Client: The target is the immunity protein Imm1 from Rugosimonospora: MTTYTMAWGWDDDDPSGQHTIRVQTVEDVDTALNRLASDGAVRVIDVYEGVWAEGQPTPPYGFQLVWGHPERAALTWLGDDPAIAADPSLPEWTEPIPNDQDETPPHHTRITPAQVREALHQYIHTRRQPTNVRWEQH

The starting binder is a nanobody, numbered sequentially along its chain: QVQLQESGGGLVQAGGSLRLSCAASGSKISSAFMTWYRQAPGKQREWVATMNGAGGTQYASSVEGRFTLSRDNAKNTVYLQMNSLKPEDTAVYYCNLLKRINLYWGQGTQVTVSS

The predicted pose of the binder on its target:
Amino acid sequence: MTTYTMAWGWDDDDPSGQHTIRVQTVEDVDTALNRLASDGAVRVIDVYEGVWAEGQPTPPYGFQLVWGHPERAALTWLGDDPAIAADPSLPEWTEPIPNDQDETPPHHTRITPAQVREALHQYIHTRRQPTNVRWEQH
Amino acid sequence: QVQLQESGGGLVQAGGSLRLSCAASGSKISSAFMTWYRQAPGKQREWVATMNGAGGTQYASSVEGRFTLSRDNAKNTVYLQMNSLKPEDTAVYYCNLLKRINLYWGQGTQVTVSS
């Protein structure tokens, strides 16, 4: 069974202070996503296969996502042909969505929390780029 | 605004070496993920290697042992040392900077490895 890491809370002044959680199942992913949305904070979360430790080789990122806003999220694929996820039926969100690292670019906001959750479920099951959303080359 | 400028590409015979440079402005490379991708004509843009903000590195299996990432934070520049080059390494090499959800690209530098 493959282990994935979800990581957040990066601080350039204190890199050791970031948070991580190991996930293996879609239930683990859902528990983590629910917890991270429960306090009203919007966060950038890295999701990747394996375990990251200080000084070890960086794994290729699976995703970077913006999570916690009730209406919109963001999702970026970091493998081959890196790309931004979008739902072509959704407009950009009408206001900036601040997150714990910066502001979320409006063109990244064309995706919902439910769509990101489904994308992560597919990723955990397949280890491949999800197919439930459109991928736009950045 | 973040800008990336690649350099160091060229024509080299198989077995040779090249060093690519990516000079960044508008963001510190130590606060970003610095990645090299490459693209041959008609192919996907393939991930080659990534350096995180702490300086940890990861390589694609096709280049591991032959390519080495390094950086000079004072010059805000990342380097890709490419040794034991093969014709299959022929591609445009792109530097990428990921600063938390924002991807920035250079214009690319051509590497051609002749047999």

Where do they meet?

Consultant: The nanobody's CDR3 lies against target strands bearing Q64, V66 and T76. Its framework meets the target loop from L78 to P82, while CDR1 and CDR2 reach target Y61 and W52. All structures and outcomes here are computational predictions, not measurements. Each mutant is built on, and compared with, the incumbent, the best design so far.

Client: In CDR3, L103 rests against target T76 and H138. How does L103S affect the bound state?

Consultant: It is predicted to be greatly destabilised, with no reliable placement on the target. Serine probably offers too little nonpolar surface to replace leucine.

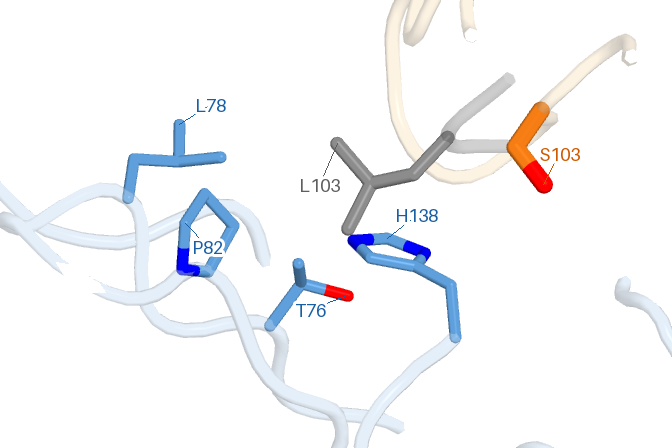
Binder edit L103S near target T76, L78, P82 and H138, with the old side chain gray, the new one orange and target residues blue. Dashes in these pictures mark polar contacts in a single prediction; only those that persist from model to model count as bonds in the text.

Client: Also in CDR3, R100 contacts target W10 and Q101, while I101 nestles among target V44, Q64, V66, T104 and P105. Does R100Y/I101G favour complex formation?

Consultant: It is strongly disfavoured in the model, and no convincing arrangement emerges. Glycine removes a hydrophobic side chain and may loosen the loop, but the tyrosine could also be responsible.

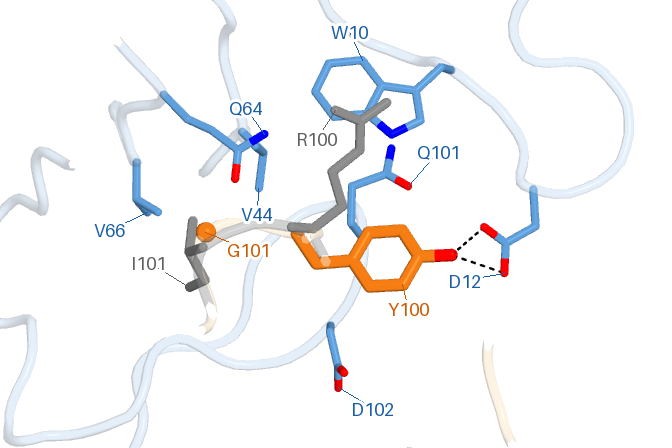
R100Y/I101G near target W10, V44, Q64 and V66.

Client: At those same positions, what does R100S/I101V do to recognition?

Consultant: Predicted recognition improves, making this the incumbent. The S100 backbone hydrogen-bonds to target Q64. V101 makes backbone bonds to target Q64 and T76 and fits against L65, V66 and A74, while binder N102 gains a bond to target H108. Smaller side chains may seat the loop better, though neither edit is isolated.

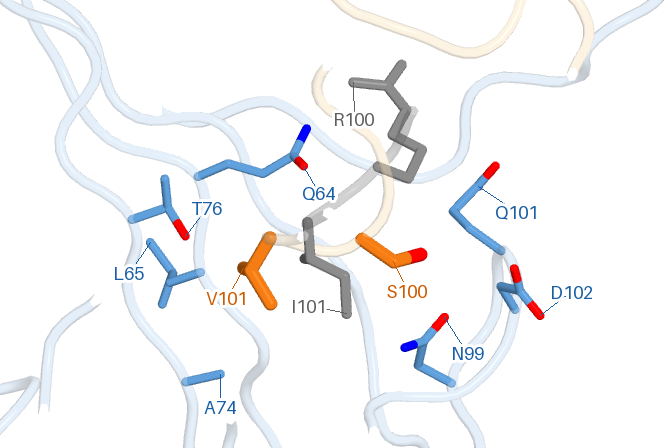
R100S/I101V near target Q64, L65, A74 and T76.

Client: Q58 in CDR2 touches target P59, and S100 has that backbone bond. Does Q58R/S100L do anything to binding?

Consultant: Yes, it greatly weakens predicted binding, leaving the docking uncertain. Leucine might crowd the loop, or arginine might suit its surroundings poorly.

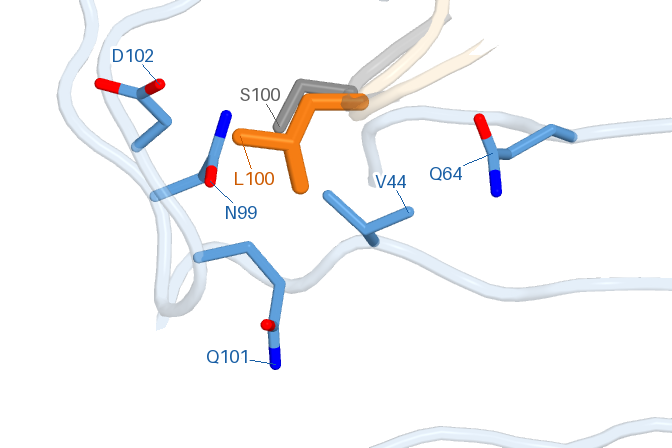
S100L near target V44, Q64, N99, Q101 and D102.

Client: K99 in CDR3 grazes target Q64, Q101 and D102. What is the net effect of K99L?

Consultant: A net loss in predicted binding. Leucine only brushes target Q64. The lysine's positive charge may be useful near acidic D102, even without close contact.

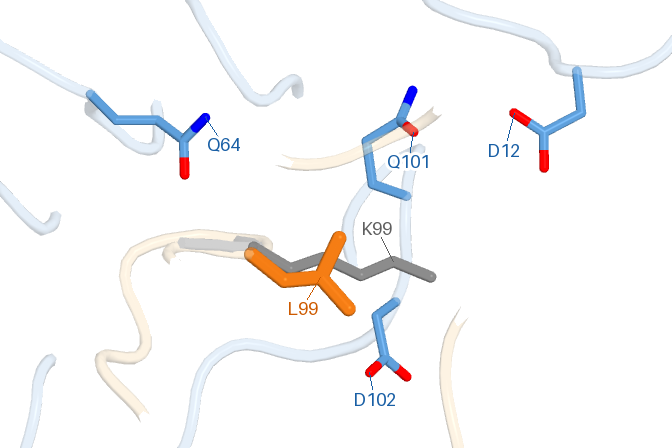
K99L near target D12, Q64, Q101 and D102.

Client: S31 in CDR1 lightly touches target W10 and D12. How would you characterise the bound state with S31F?

Consultant: The model has it destabilised. Yet phenylalanine lies against target W10, D11 and D12, and binder R45 gains a salt bridge to target D81. These gains don't explain the loss, though covering acidic residues with a nonpolar ring may be costly.

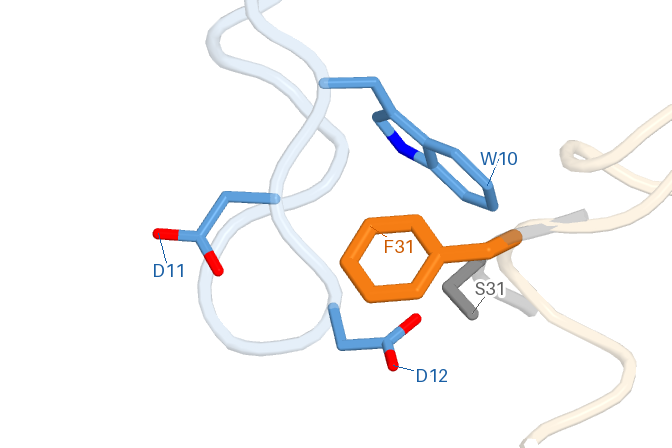
S31F near target W10, D11 and D12.

Client: Back to Q58, beside target P59. Is complex formation favoured or disfavoured by Q58D?

Consultant: Neither; predicted formation is about the same, so the incumbent stays. Aspartate contacts target T58 and bonds to it through the backbone, apparently an even trade.

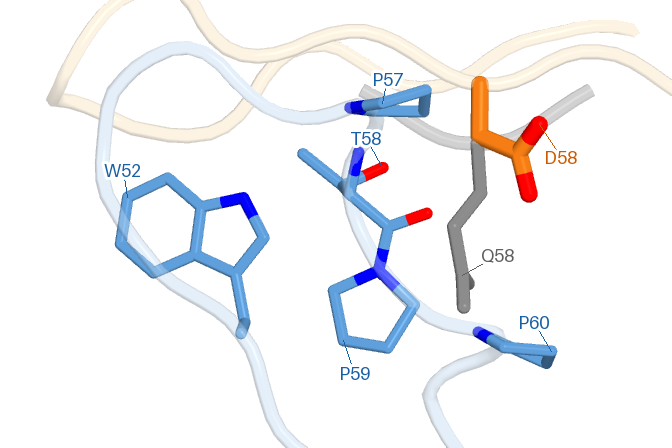
Q58D near target T58, P59 and P60.

Client: G53 in CDR2 skims target P15, and L103 now sits against target T76, P82 and A83. How does G53Y/L103R affect recognition?

Consultant: Predicted recognition suffers badly. Tyrosine reaches target W10 and bonds to D46, while arginine leaves leucine's patch for H138. The binder shifts, losing backbone bonds to target D80 and Q64. Either larger side chain could be displacing it.

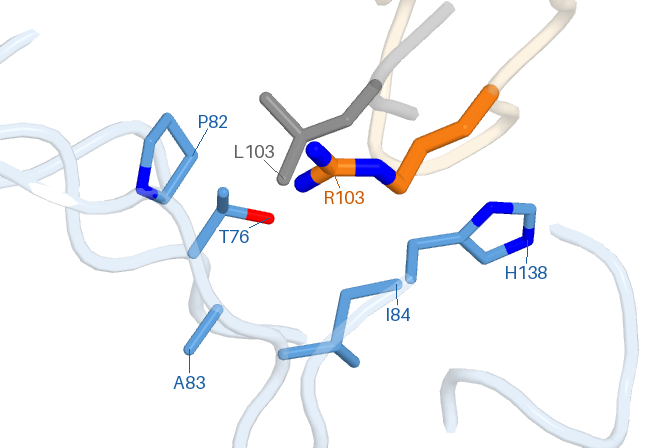
L103R near target T76, P82, A83 and H138.

Client: At that same leucine, does L103F do anything to binding?

Consultant: Yes, it weakens it in the prediction. The ring touches target T76, I84, H108 and H138, but the binder moves, and its framework loses a contact with target P82 and a bond to D80. Given the serine result too, this spot seems to prefer a medium-sized hydrophobe.

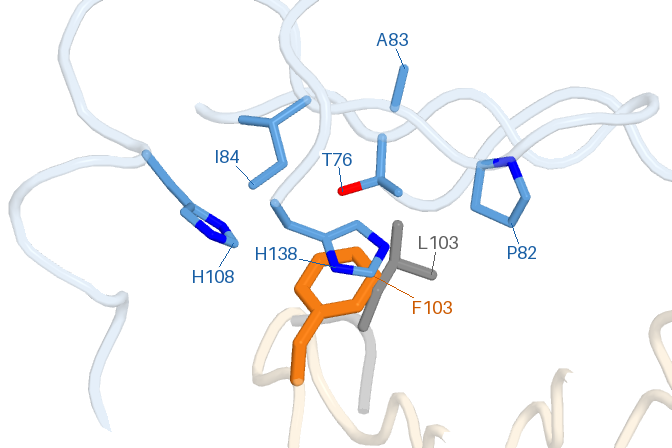
L103F near target T76, I84, H108 and H138.

Client: F33 in CDR1 lies against target D46 and L78. What is the net effect of F33W?

Consultant: No appreciable effect is predicted, and the incumbent stays. Tryptophan keeps both contacts and hydrogen-bonds to target D46. That bond may merely repay the cost of displacing water.

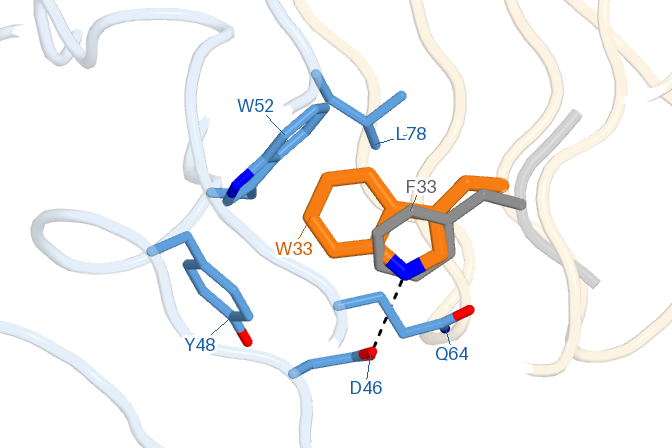
F33W near target D46, W52 and L78.

Client: Neither T50 nor G56 in CDR2 has a consistent target contact. What is the impact of T50A/G56N on the bound state?

Consultant: It is predicted to be stabilised, and both edits carry forward. N56 leans on target W52, A50 grazes it, and binder K99 gains a salt bridge to target D12. A closer fit around the tryptophan may help, though the credit can't be divided.

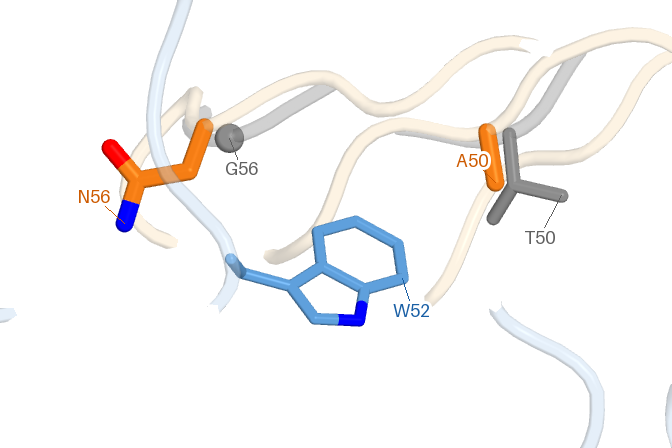
T50A/G56N near target W52.

Client: S31 now touches target D12, and L98 in CDR3 contacts target Q64 and L78. Does S31V/L98I favour complex formation?

Consultant: Computed formation is essentially unaffected, so neither edit is kept. Valine still meets target D12 and isoleucine adds T76, while binder K99 loses its salt bridge. The modest size changes seem tolerated, or their effects cancel.

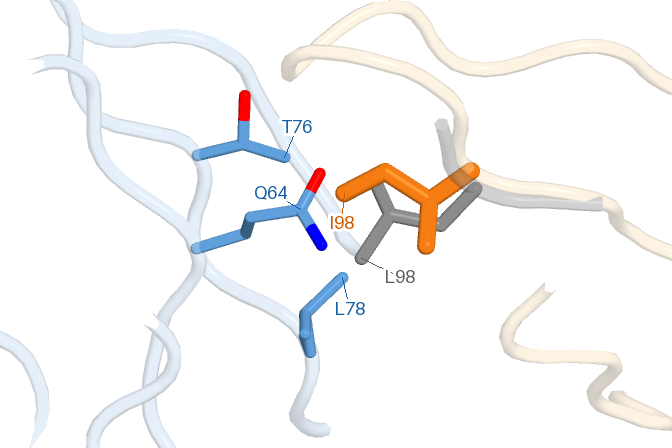
L98I near target Q64, T76 and L78.

Client: N102 in CDR3 rests on target P105 and hydrogen-bonds to H108. How does N102E affect recognition?

Consultant: Recognition is expected to improve, and this becomes the incumbent. Glutamate keeps both interactions and adds a bond to target H107. Its longer reach and carboxylate probably suit the paired histidines, especially if either is protonated.

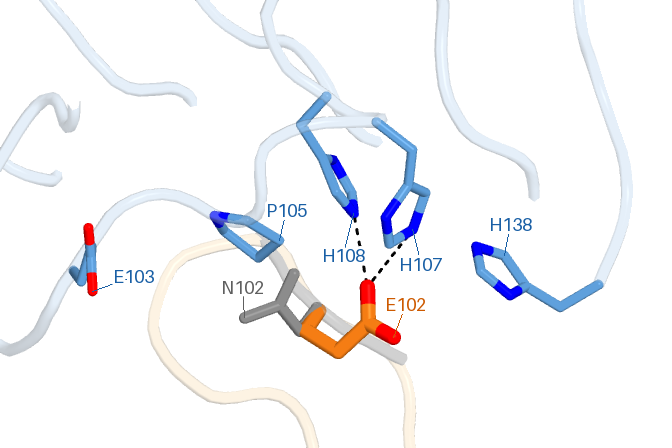
N102E near target P105, H107 and H108.

Client: L98 still contacts target Q64 and L78. Does L98F do anything to binding?

Consultant: Yes, modelled binding weakens sharply. Phenylalanine adds target T76, but binder S100 loses its backbone bond to target Q64, and binder A50 and Q58 come off target W52. Isoleucine also reached T76 without evident harm, so the ring's bulk is the likelier problem.

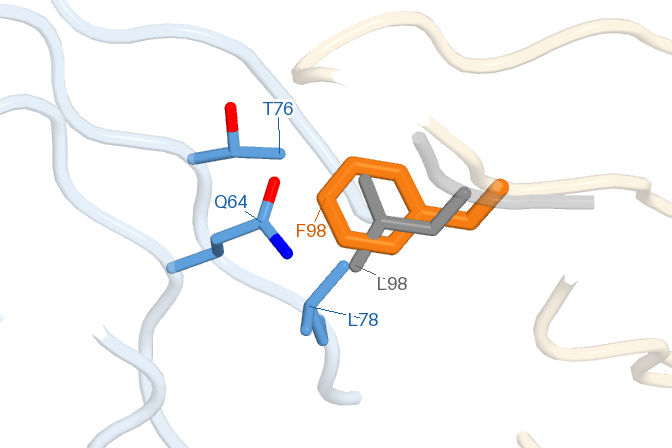
L98F near target Q64, T76 and L78.

Client: A50 and Q58 both touch target W52 in the incumbent. What is the net effect of A50V/Q58S?

Consultant: No net effect is predicted, and the incumbent stands. Valine makes no lasting contact, while serine hydrogen-bonds to the backbone of target T58, perhaps offsetting the lost tryptophan contacts.

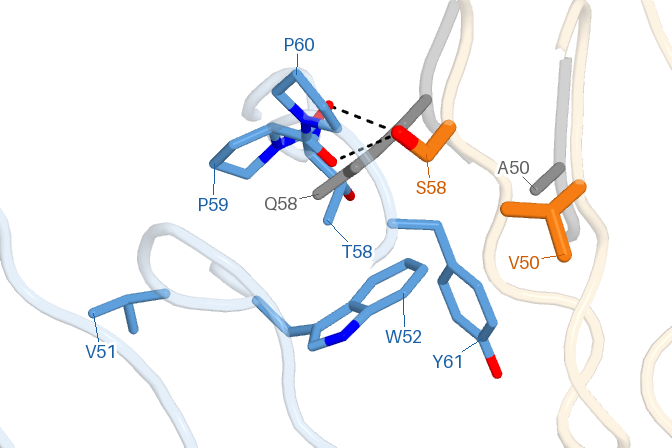
A50V/Q58S near target W52, T58 and P59.

Client: V101 fits against target Q64, L65, V66, A74 and H108, with backbone bonds to Q64, T76 and H108. How does V101A affect the bound state?

Consultant: The predicted bound state is destabilised. Alanine keeps the backbone bonds but loses the packing, suggesting that the side chain needs to fill this hollow.

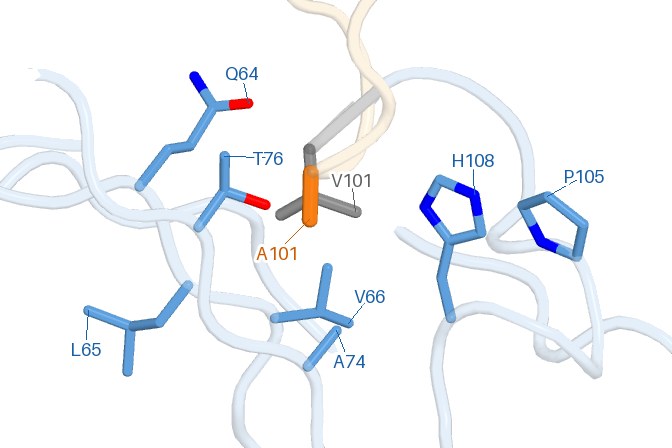
V101A near target Q64, L65, V66, A74 and H108.

Client: The binder's N52, in CDR2, lies against the target's W52. Is complex formation favoured by N52M?

Consultant: It is disfavoured in the prediction. Methionine meets target Y48 instead, and binder F33, A50 and Q58 also lose target W52. The longer side chain seems to disrupt the whole cluster.

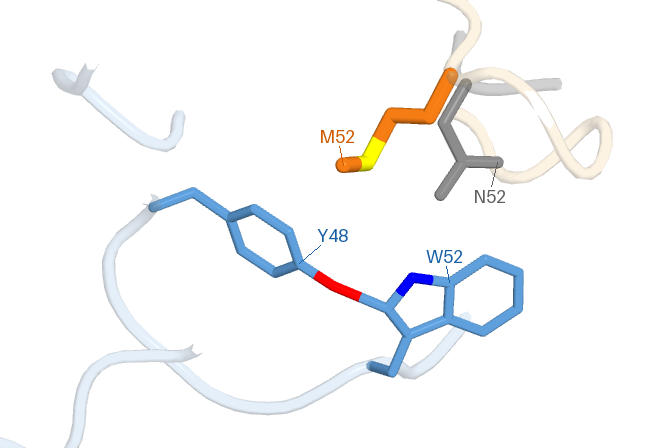
N52M near target Y48 and W52.

Client: Which design is best overall?

Consultant: The one carrying T50A/G56N/R100S/I101V/N102E, with a confidently modelled interface and far better predicted binding than the start: QVQLQESGGGLVQAGGSLRLSCAASGSKISSAFMTWYRQAPGKQREWVAAMNGAGNTQYASSVEGRFTLSRDNAKNTVYLQMNSLKPEDTAVYYCNLLKSVELYWGQGTQVTVSS

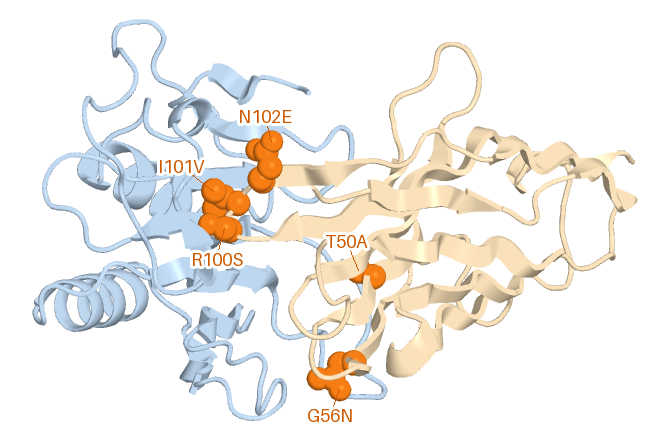
The final complex, with the target pale blue, the binder pale orange and side chains differing from the start as orange spheres.

Client: So what does this target want from a binder?

Consultant: The predictions favour a closely fitted CDR3: valine at 101 against target V66 and A74, medium aliphatic side chains at 98 and 103, and glutamate at 102 for target H107 and H108. They prefer lysine to leucine at 99, and serine at 100, though that position never changes alone.

Around target W52, they favour binder N52 with the A50/N56 pair, while 33 accepts either aromatic tried and 58 tolerates small polar residues. Framework Y37, Q44, R45, W47 and W105 hold the target loop from L78 to P82, but no mutant tests them.

They argue against phenylalanine at 31, 98 or 103, methionine at 52, and shrinking 101 to alanine or 103 to serine. Extra contacts tend not to pay when they cost the existing backbone bonds to target Q64 and D80.